The binder covers a mostly helical surface of a bacteriocin immunity protein from Lactiplantibacillus, where methionines and a tyrosine lie among small and polar side chains. The binder itself is an 80-residue minibinder. Every structure and outcome here is computed, and none has been confirmed by experiment.

Target sequence: MTDNEETTLKATLMQQMSAAYDDPKVMADPELKAILVTAATGLNSDDQTYTAVVSELSHSISEYYVGHGHHKVPESFSAIYHQIQADVEAGKLDDSVLRQQEWSGLMFGPIMF

Starting binder sequence: SSEKVKKFKKAIEEAGDNPLGLFDIIKQFINAINDEDDDDDDDDLEEIKEDLDNIDISDLDGNYAELRKIARKLLKKLES

Backbone model:
């Protein structure tokens, strides 16, 4: 992955976060606003990598989802999370950014006799 | 330069009352000027950079007026 590709990813994420900041549902919810502020701070800091910022952002969105339910997550935040998933599926981000969401610790493979 | 002024005005207009969008646009245009300008003795641009660095991102709503001041300074610089 090149520096040019990371710059494009950052620009896309900032555009989506800017749109989310203008969402009335986000404006009314201090928790959602804080998630955007934390991510924006990280993107403008020289102390955090893009991957670290996105990892924390995806975790925060997942925690909000778990705490409030699917229907309480604004579409603007769902779009951000879906973009992160798409970037991981495209190989642009390490899938580790999504592992902090804590999904089932129990794995079953099919047993076919 | 006239094309940059037009682009900047359009971007600021699209940001509207959105302080995060305004912050992003100011930063993008500062970076574009830095990439083109080999002259490190640009006091006006350095003042604008310092003003932006002093914005407390943790309180973007409270800094909207200051962000607008910074945008006006950058616009004047682009017009000169």
């Amino acid at each position: 992955m090149t520096d040019n590709e990371e710059t494009t990813l950052k620009a896309t994420l900032m555009q989506q976060m800017s749109a989310a900041y203008d969402d009335p549902k986000v404006m009314a919810d201090p928790e959602l606003k804080a998630i955007l502020v934390t991510a924006a701070t990280g993107l403008n800091s020289d102390d955090q990598t893009y991957t670290a910022v996105v990892s924390e952002l995806s975790h925060s969105i997942s925690e909000y989802y778990v705490g409030h339910g699917h229907h309480k997550v604004p579409e603007s935040f769902s779009a951000i999370y879906h973009q992160i998933q798409a970037d991981v599926e495209a190989g642009k981000l390490d899938d580790s950014v999504l592992r902090q969401q804590e999904w089932s610790g129990l794995m079953f493979g099919p047993i076919m006799f | 330069s006239s094309e940059k002024v037009k682009k900047f005005k359009k971007a600021i207009e699209e940001a509207g009352d959105n302080p995060l969008g305004l912050f992003d646009i100011i930063k993008q245009f500062i970076n574009a000027i830095n990439d083109e300008d080999d002259d490190d003795d640009d006091d006006d641009l350095e003042e604008i950079k310092e003003d932006l660095d002093n914005i407390d991102i943790s309180d973007l709503d409270g800094n909207y007026a200051e962000l607008r001041k910074i945008a006006r300074k950058l616009l004047k610089k682009l017009e000169s």

At the outset, the binder's second helix lies across the target's M14, M17, S18, Y21 and N44, with further contacts from nearby loops and the fourth helix. Each variant is built on the best design so far and compared with it.

The first variant carries I57A, which on this prediction would weaken binding. The binder's I57 sits in a loop and rests against the target's A40, T41 and N44. With alanine there, no reliable bound arrangement emerges, perhaps because a methyl group covers too little of that surface. Isoleucine stays.

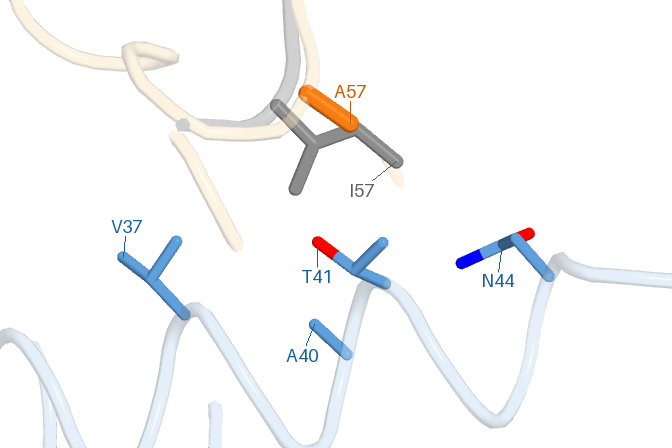
I57A laid onto the earlier design's pose near V37, A40, T41 and N44, with the old side chain gray, the new one orange and target residues blue. Only one of the repeated predictions is pictured each time, with dashes for its possible hydrogen bonds; the text goes by what most predictions agree on, which may be fewer bonds.

With I57L, the binder's predicted hold tightens. Leucine keeps the target's T41 and N44 but lets go of A40, so the gain does not come from broader contact. It is as large and hydrophobic as isoleucine, and its different branching may fit the loop more comfortably. This becomes the best design so far.

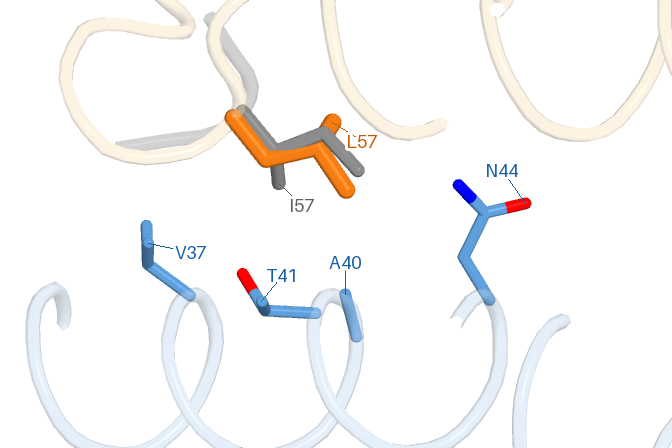
I57L beside the target's V37, A40, T41 and N44.

The complex bearing D24F and N34R, both in the second helix, is predicted to be tighter. D24 touched only the target's M14, whereas F24 spreads over M14, M17, A40 and L43, a nonpolar patch that plausibly suits a ring better than a charge. Position 34 makes no steady contact before or after. Elsewhere, the binder's Q28 reaches M14 and L57 regains A40, while L20 leaves S18. The contacts point to F24, although the mutations are not separated here, and both are carried forward.

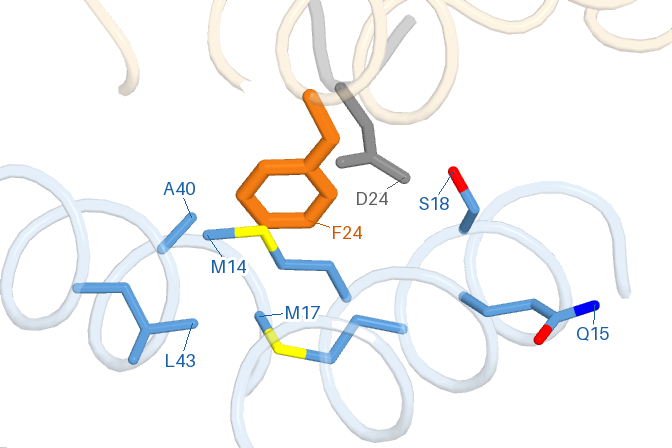
D24F among the target's M14, M17, S18, A40 and L43.

For L20W with F23Y, modelled binding deteriorates sharply. In the second helix, L20 lay against the target's M17 and Y21, and F23 against N44; now the binder cannot be placed with confidence. Tryptophan may be too bulky, or tyrosine's hydroxyl may lack room. Both mutations are dropped.

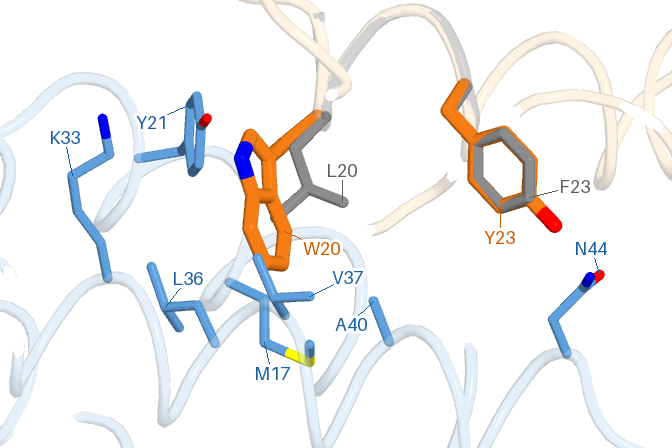
L20W and F23Y laid onto the earlier design's pose near the target's M17, Y21, A40 and N44.

K27N is predicted to weaken binding. From the second helix, lysine both leans on the target's N44 and hydrogen-bonds to it. Asparagine could form such a bond in principle, but it only grazes N44, probably because it is too short. It is not kept.

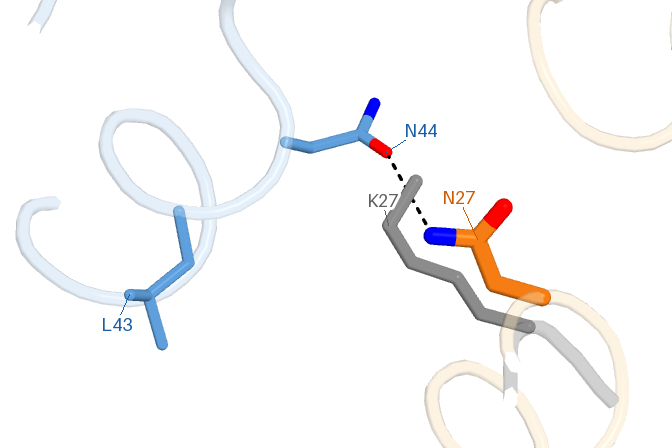
K27N beside the target's L43 and N44.

P19A and K27L together make the predicted hold much tighter. Near the start of the second helix, proline rested on the target's Y21, which alanine hardly reaches. L27 keeps contact with N44 but cannot hydrogen-bond to it. Other binder residues take up the polar work: D53 bonds to N44, K49 bonds to its backbone, and R34 forms a salt bridge with the target's D46. Meanwhile N18 stops resting on D22, and D61 loses a salt bridge to K33. The new polar contacts may explain the gain, but neither mutation can be credited alone. This is now the best design so far.

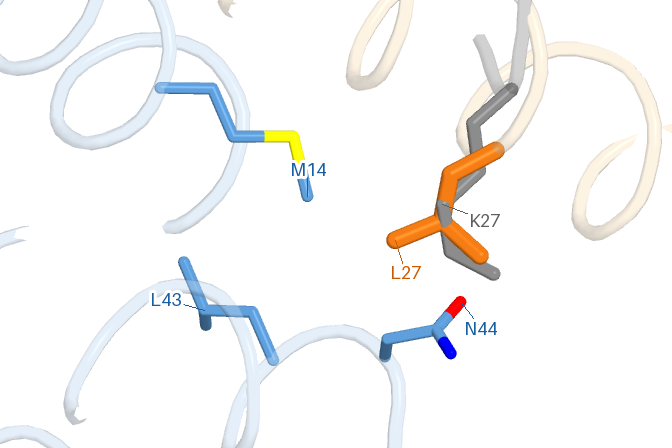
K27L beside the target's M14, L43 and N44.

The complex with L27K and S58P is likely much looser. Lysine recovers its hydrogen bond to the target's N44, and proline, in the loop, settles on V37, which serine only brushed. The binder's N18 also leans on Y21 and D22. Yet the links from R34 to D46 and from K49 to the N44 backbone vanish, suggesting that they are worth more than what replaces them. Neither mutation is kept.

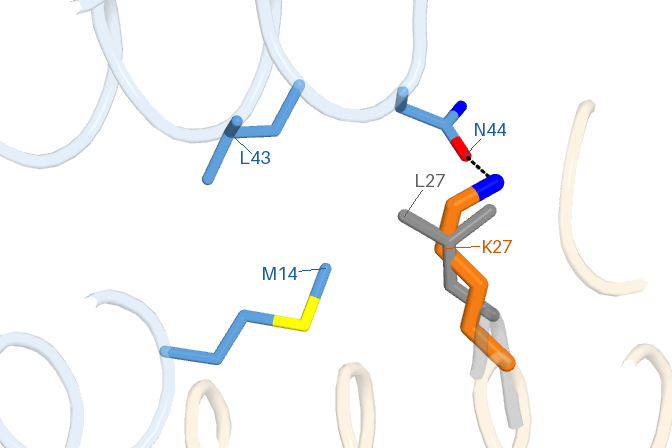
L27K beside the target's M14, L43 and N44.

With L60R, predicted binding is about unchanged. In the fourth helix, leucine simply touched the target's Y21. Arginine keeps that contact, bonds to the Y21 backbone, reaches M27 and forms a salt bridge with D22. The binder also gains contacts with S18 and another backbone-mediated bond to Y21, but L57 leaves A40 and T41, and D61 loses its hydrogen bond to Y21. Gains and losses appear to cancel, so leucine stays.

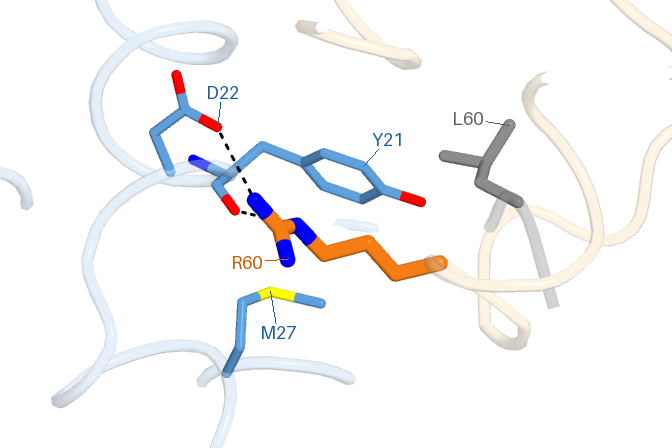
L60R beside the target's Y21, D22 and M27.

On this prediction, Q28W with D61M would weaken binding greatly. In the second helix, tryptophan extends glutamine's contact with the target's M14 to A11 and Q15, and the binder's F23 reaches A40. In the fourth helix, however, D61 touched and hydrogen-bonded to Y21, while methionine makes no steady contact. The salt bridge from R34 also goes. Added surface seems not to repay these polar losses, and the pair is discarded.

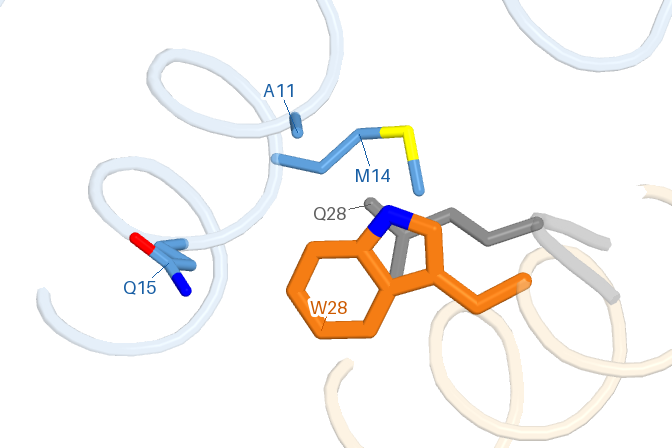
Q28W beside the target's A11, M14 and Q15.

F24Y and R34Y loosen the modelled hold considerably. Y24 retains the target's M14, A40 and L43 but loses M17, and the uncharged Y34 cannot replace the salt bridge to D46. The binder shifts: L20 meets M14 and L36, and N18 leans on S18, while F23 and K49 lose N44 and Q28 loses M14. A hydroxyl in a nonpolar patch or the missing charge could be responsible. Neither mutation is retained.

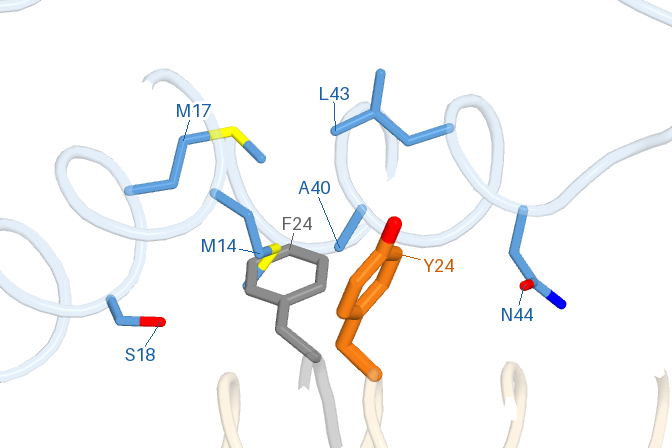
F24Y among the target's M14, M17, A40, L43 and N44.

The complex bearing F24A and L27D is expected to be far looser. The variant removes the ring covering the target's M14, M17, A40 and L43 and puts a short acid where leucine met N44. No dependable bound structure results, plausibly because so much nonpolar surface is gone. The best design so far stands.

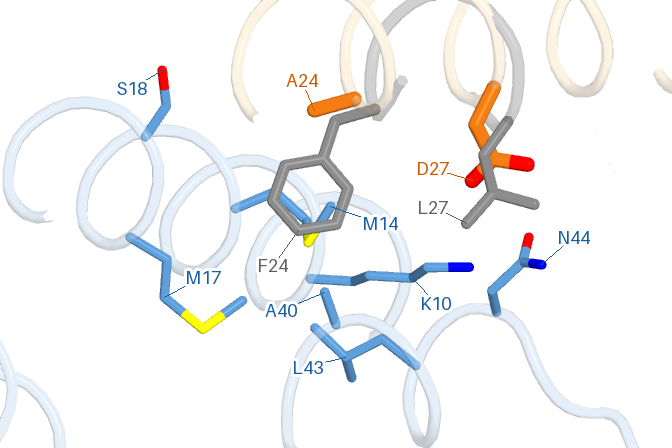
F24A and L27D with the target's M14, M17, A40, L43 and N44.

For K49I with L52I, both in the third helix, predicted binding falls steeply. Isoleucine cannot supply the side-chain hydrogen bond that K49 gave the target's N44 backbone, while L52 had only skimmed N44. Isoleucine's branching close to the backbone also tends to suit helices less well. The binder's placement becomes uncertain, and both mutations are set aside.

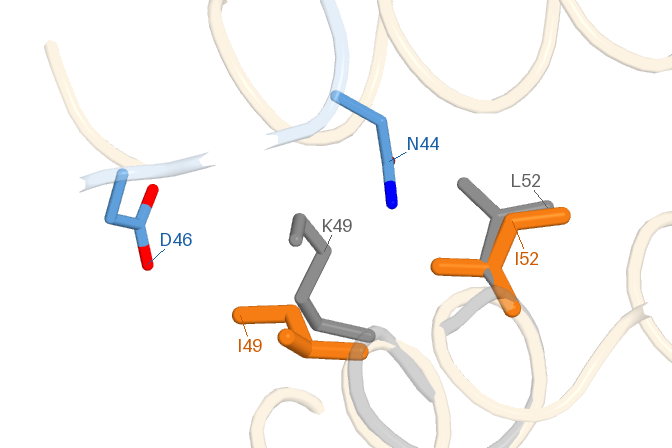
K49I and L52I laid onto the earlier design's pose near the target's N44 and D46.

F24S alone is predicted to make binding much weaker. Serine touches only the target's M14, giving up M17, A40 and L43, and a new contact between the binder's L20 and the target's L36 does not compensate. This variant isolates position 24 and supports the inference that the ring matters because it covers the nonpolar patch. Phenylalanine stays.

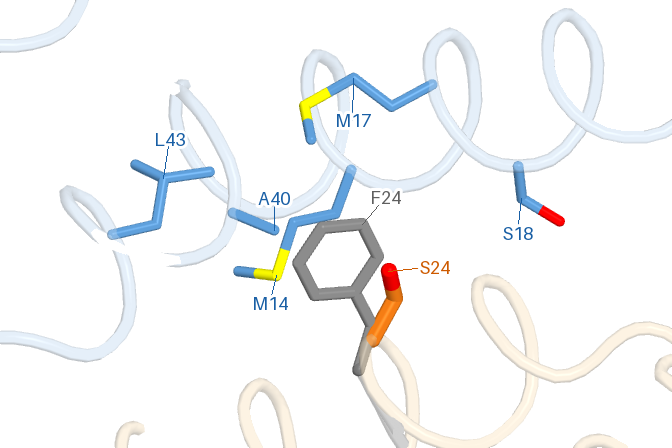
F24S among the target's M14, M17, A40 and L43.

With L52R, the computed hold is far looser, and no convincing complex forms. Leucine made only glancing contact with the target's N44, so the contacts do not explain the loss. It may support the binder's own fold, which a charged side chain could disturb. Leucine is retained.

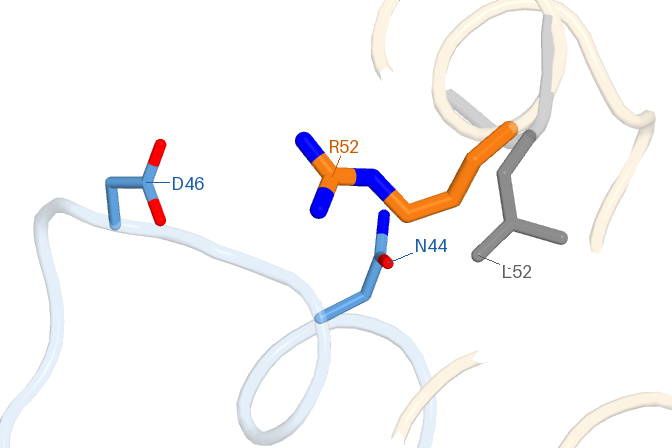
L52R laid onto the earlier design's pose near the target's N44 and D46.

The complex with L20I and L27I is likely far looser too. The leucines met the target's M17 and Y21, and N44, respectively; with isoleucines the binding arrangement is unresolved. Size and hydrophobicity are preserved, so side-chain shape or the stability of the second helix may be at issue, at either position. Both leucines stay.

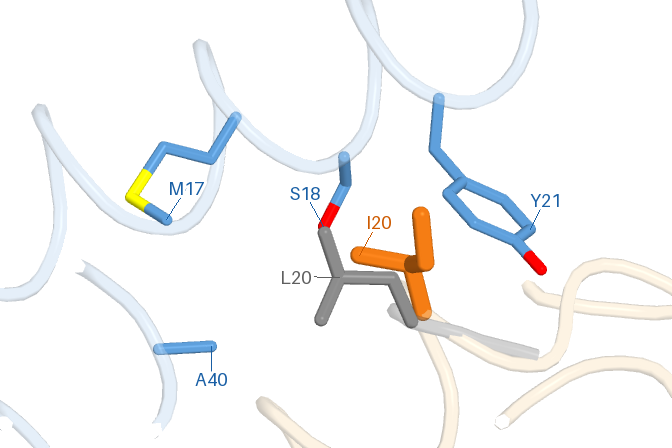
L20I laid onto the earlier design's pose near the target's M17, S18, Y21 and A40.

For N18Y, modelled binding drops markedly. From the loop before the second helix, the binder's N18 hydrogen-bonds to the target's D22 and to the backbone of S18. Tyrosine leaves the binder without a trustworthy position, perhaps because its hydroxyl lies too far out to reproduce those bonds. It is not adopted.

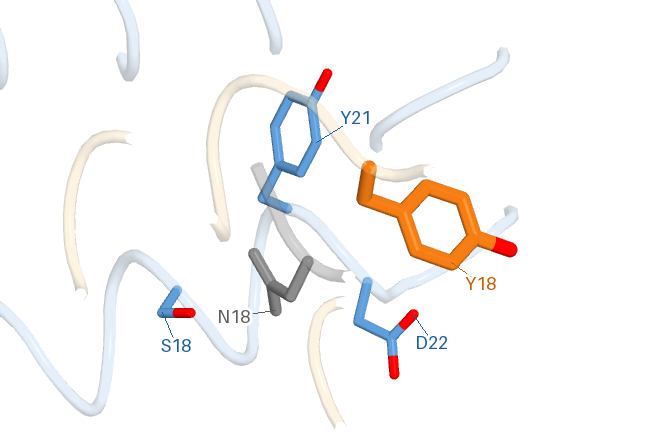
N18Y with the target's S18, Y21 and D22.

On this prediction, F23H with F24R would make binding far weaker. F23 lay against the target's N44 and F24 over the nonpolar patch, and without them no well-defined complex appears. Arginine's charge seems ill suited to the patch, though the more polar ring of histidine may contribute. Both phenylalanines remain.

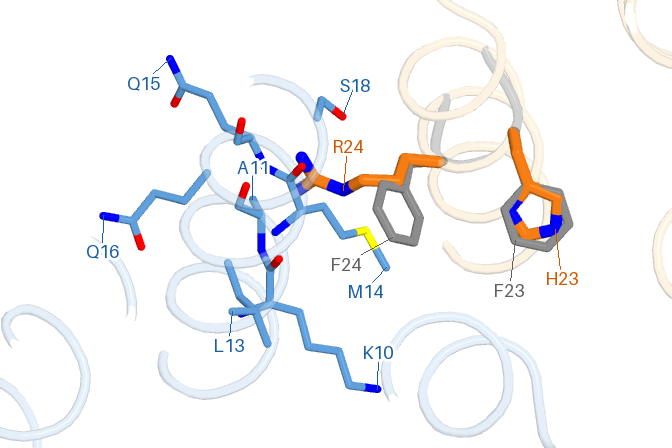
F24R and F23H laid onto the earlier design's pose near the target's A11, M14, Q15 and S18.

N18I greatly loosens the predicted hold. Isoleucine touches the target's D22, but the hydrogen bonds to D22 and the S18 backbone disappear, and the binder shifts. Together with the tyrosine result, this suggests that the position needs a compact polar side chain. Asparagine stays.

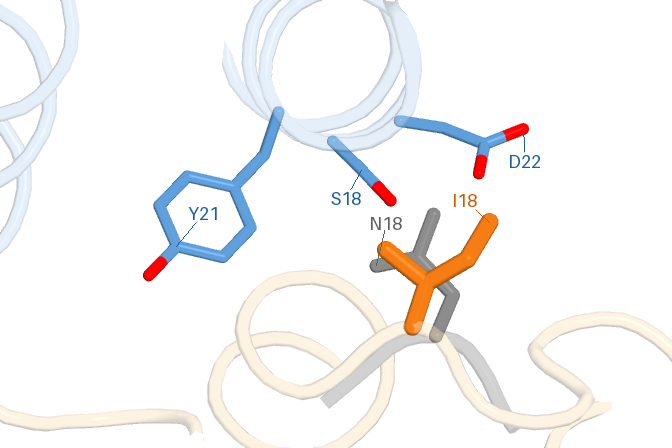
N18I beside the target's S18, Y21 and D22.

The complex bearing L27F is expected to be looser. Phenylalanine keeps the target's N44 and adds M14, and the binder's N18 leans on D22. But R34 loses D46 and K49 loses the N44 backbone, just as in the variant that restored lysine here. The larger ring may hold that edge of the binder slightly out of place, and it is not kept.

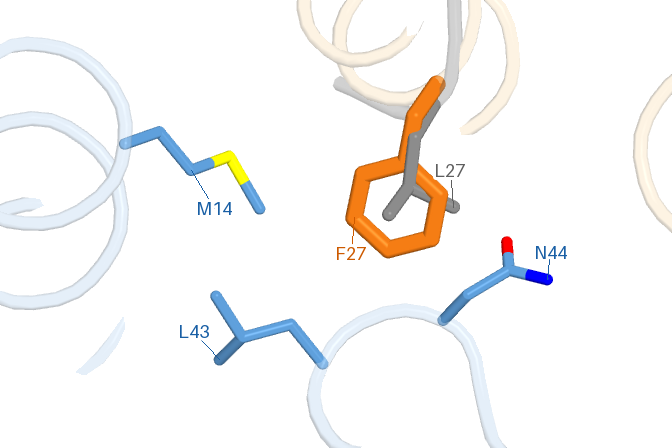
L27F beside the target's M14, L43 and N44.

The best design overall carries P19A, D24F, K27L, N34R and I57L. It is predicted to bind far more strongly than the start, with a confidently modelled interface.

Final binder sequence: SSEKVKKFKKAIEEAGDNALGLFFIILQFINAIRDEDDDDDDDDLEEIKEDLDNIDLSDLDGNYAELRKIARKLLKKLES

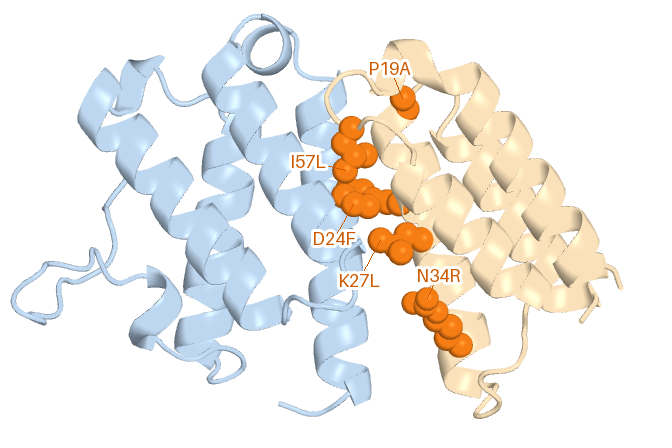
The whole final complex, with the target pale blue, the binder pale orange and side chains that differ from the start as orange spheres.

The predictions favor a nonpolar core with polar contacts on either side. At the core, the binder's F24 covers the target's M14, M17, A40 and L43, L20 meets M17 and Y21, and L57 rests on A40 and T41. Around the target's N44, they favor F23 and a medium-sized, nonpolar L27, with K49 and D53 supplying hydrogen bonds and a positive R34 pairing with D46. On the other side, they favor a compact N18 bonding to the target's S18 and D22, and D61 bonding to Y21, while position 60 accepts leucine or arginine.

The clearest things to avoid, on these predictions, are serine at binder position 24, alanine at 57, bulky or hydrophobic replacements at 18, asparagine or phenylalanine at 27, and arginine at 52. The preferences at 20, 23, 34, 49 and 61 are less certain, since those positions change only in pairs. Throughout, the predictions disfavor extra contact bought at the cost of the polar links to the target's N44 and D46.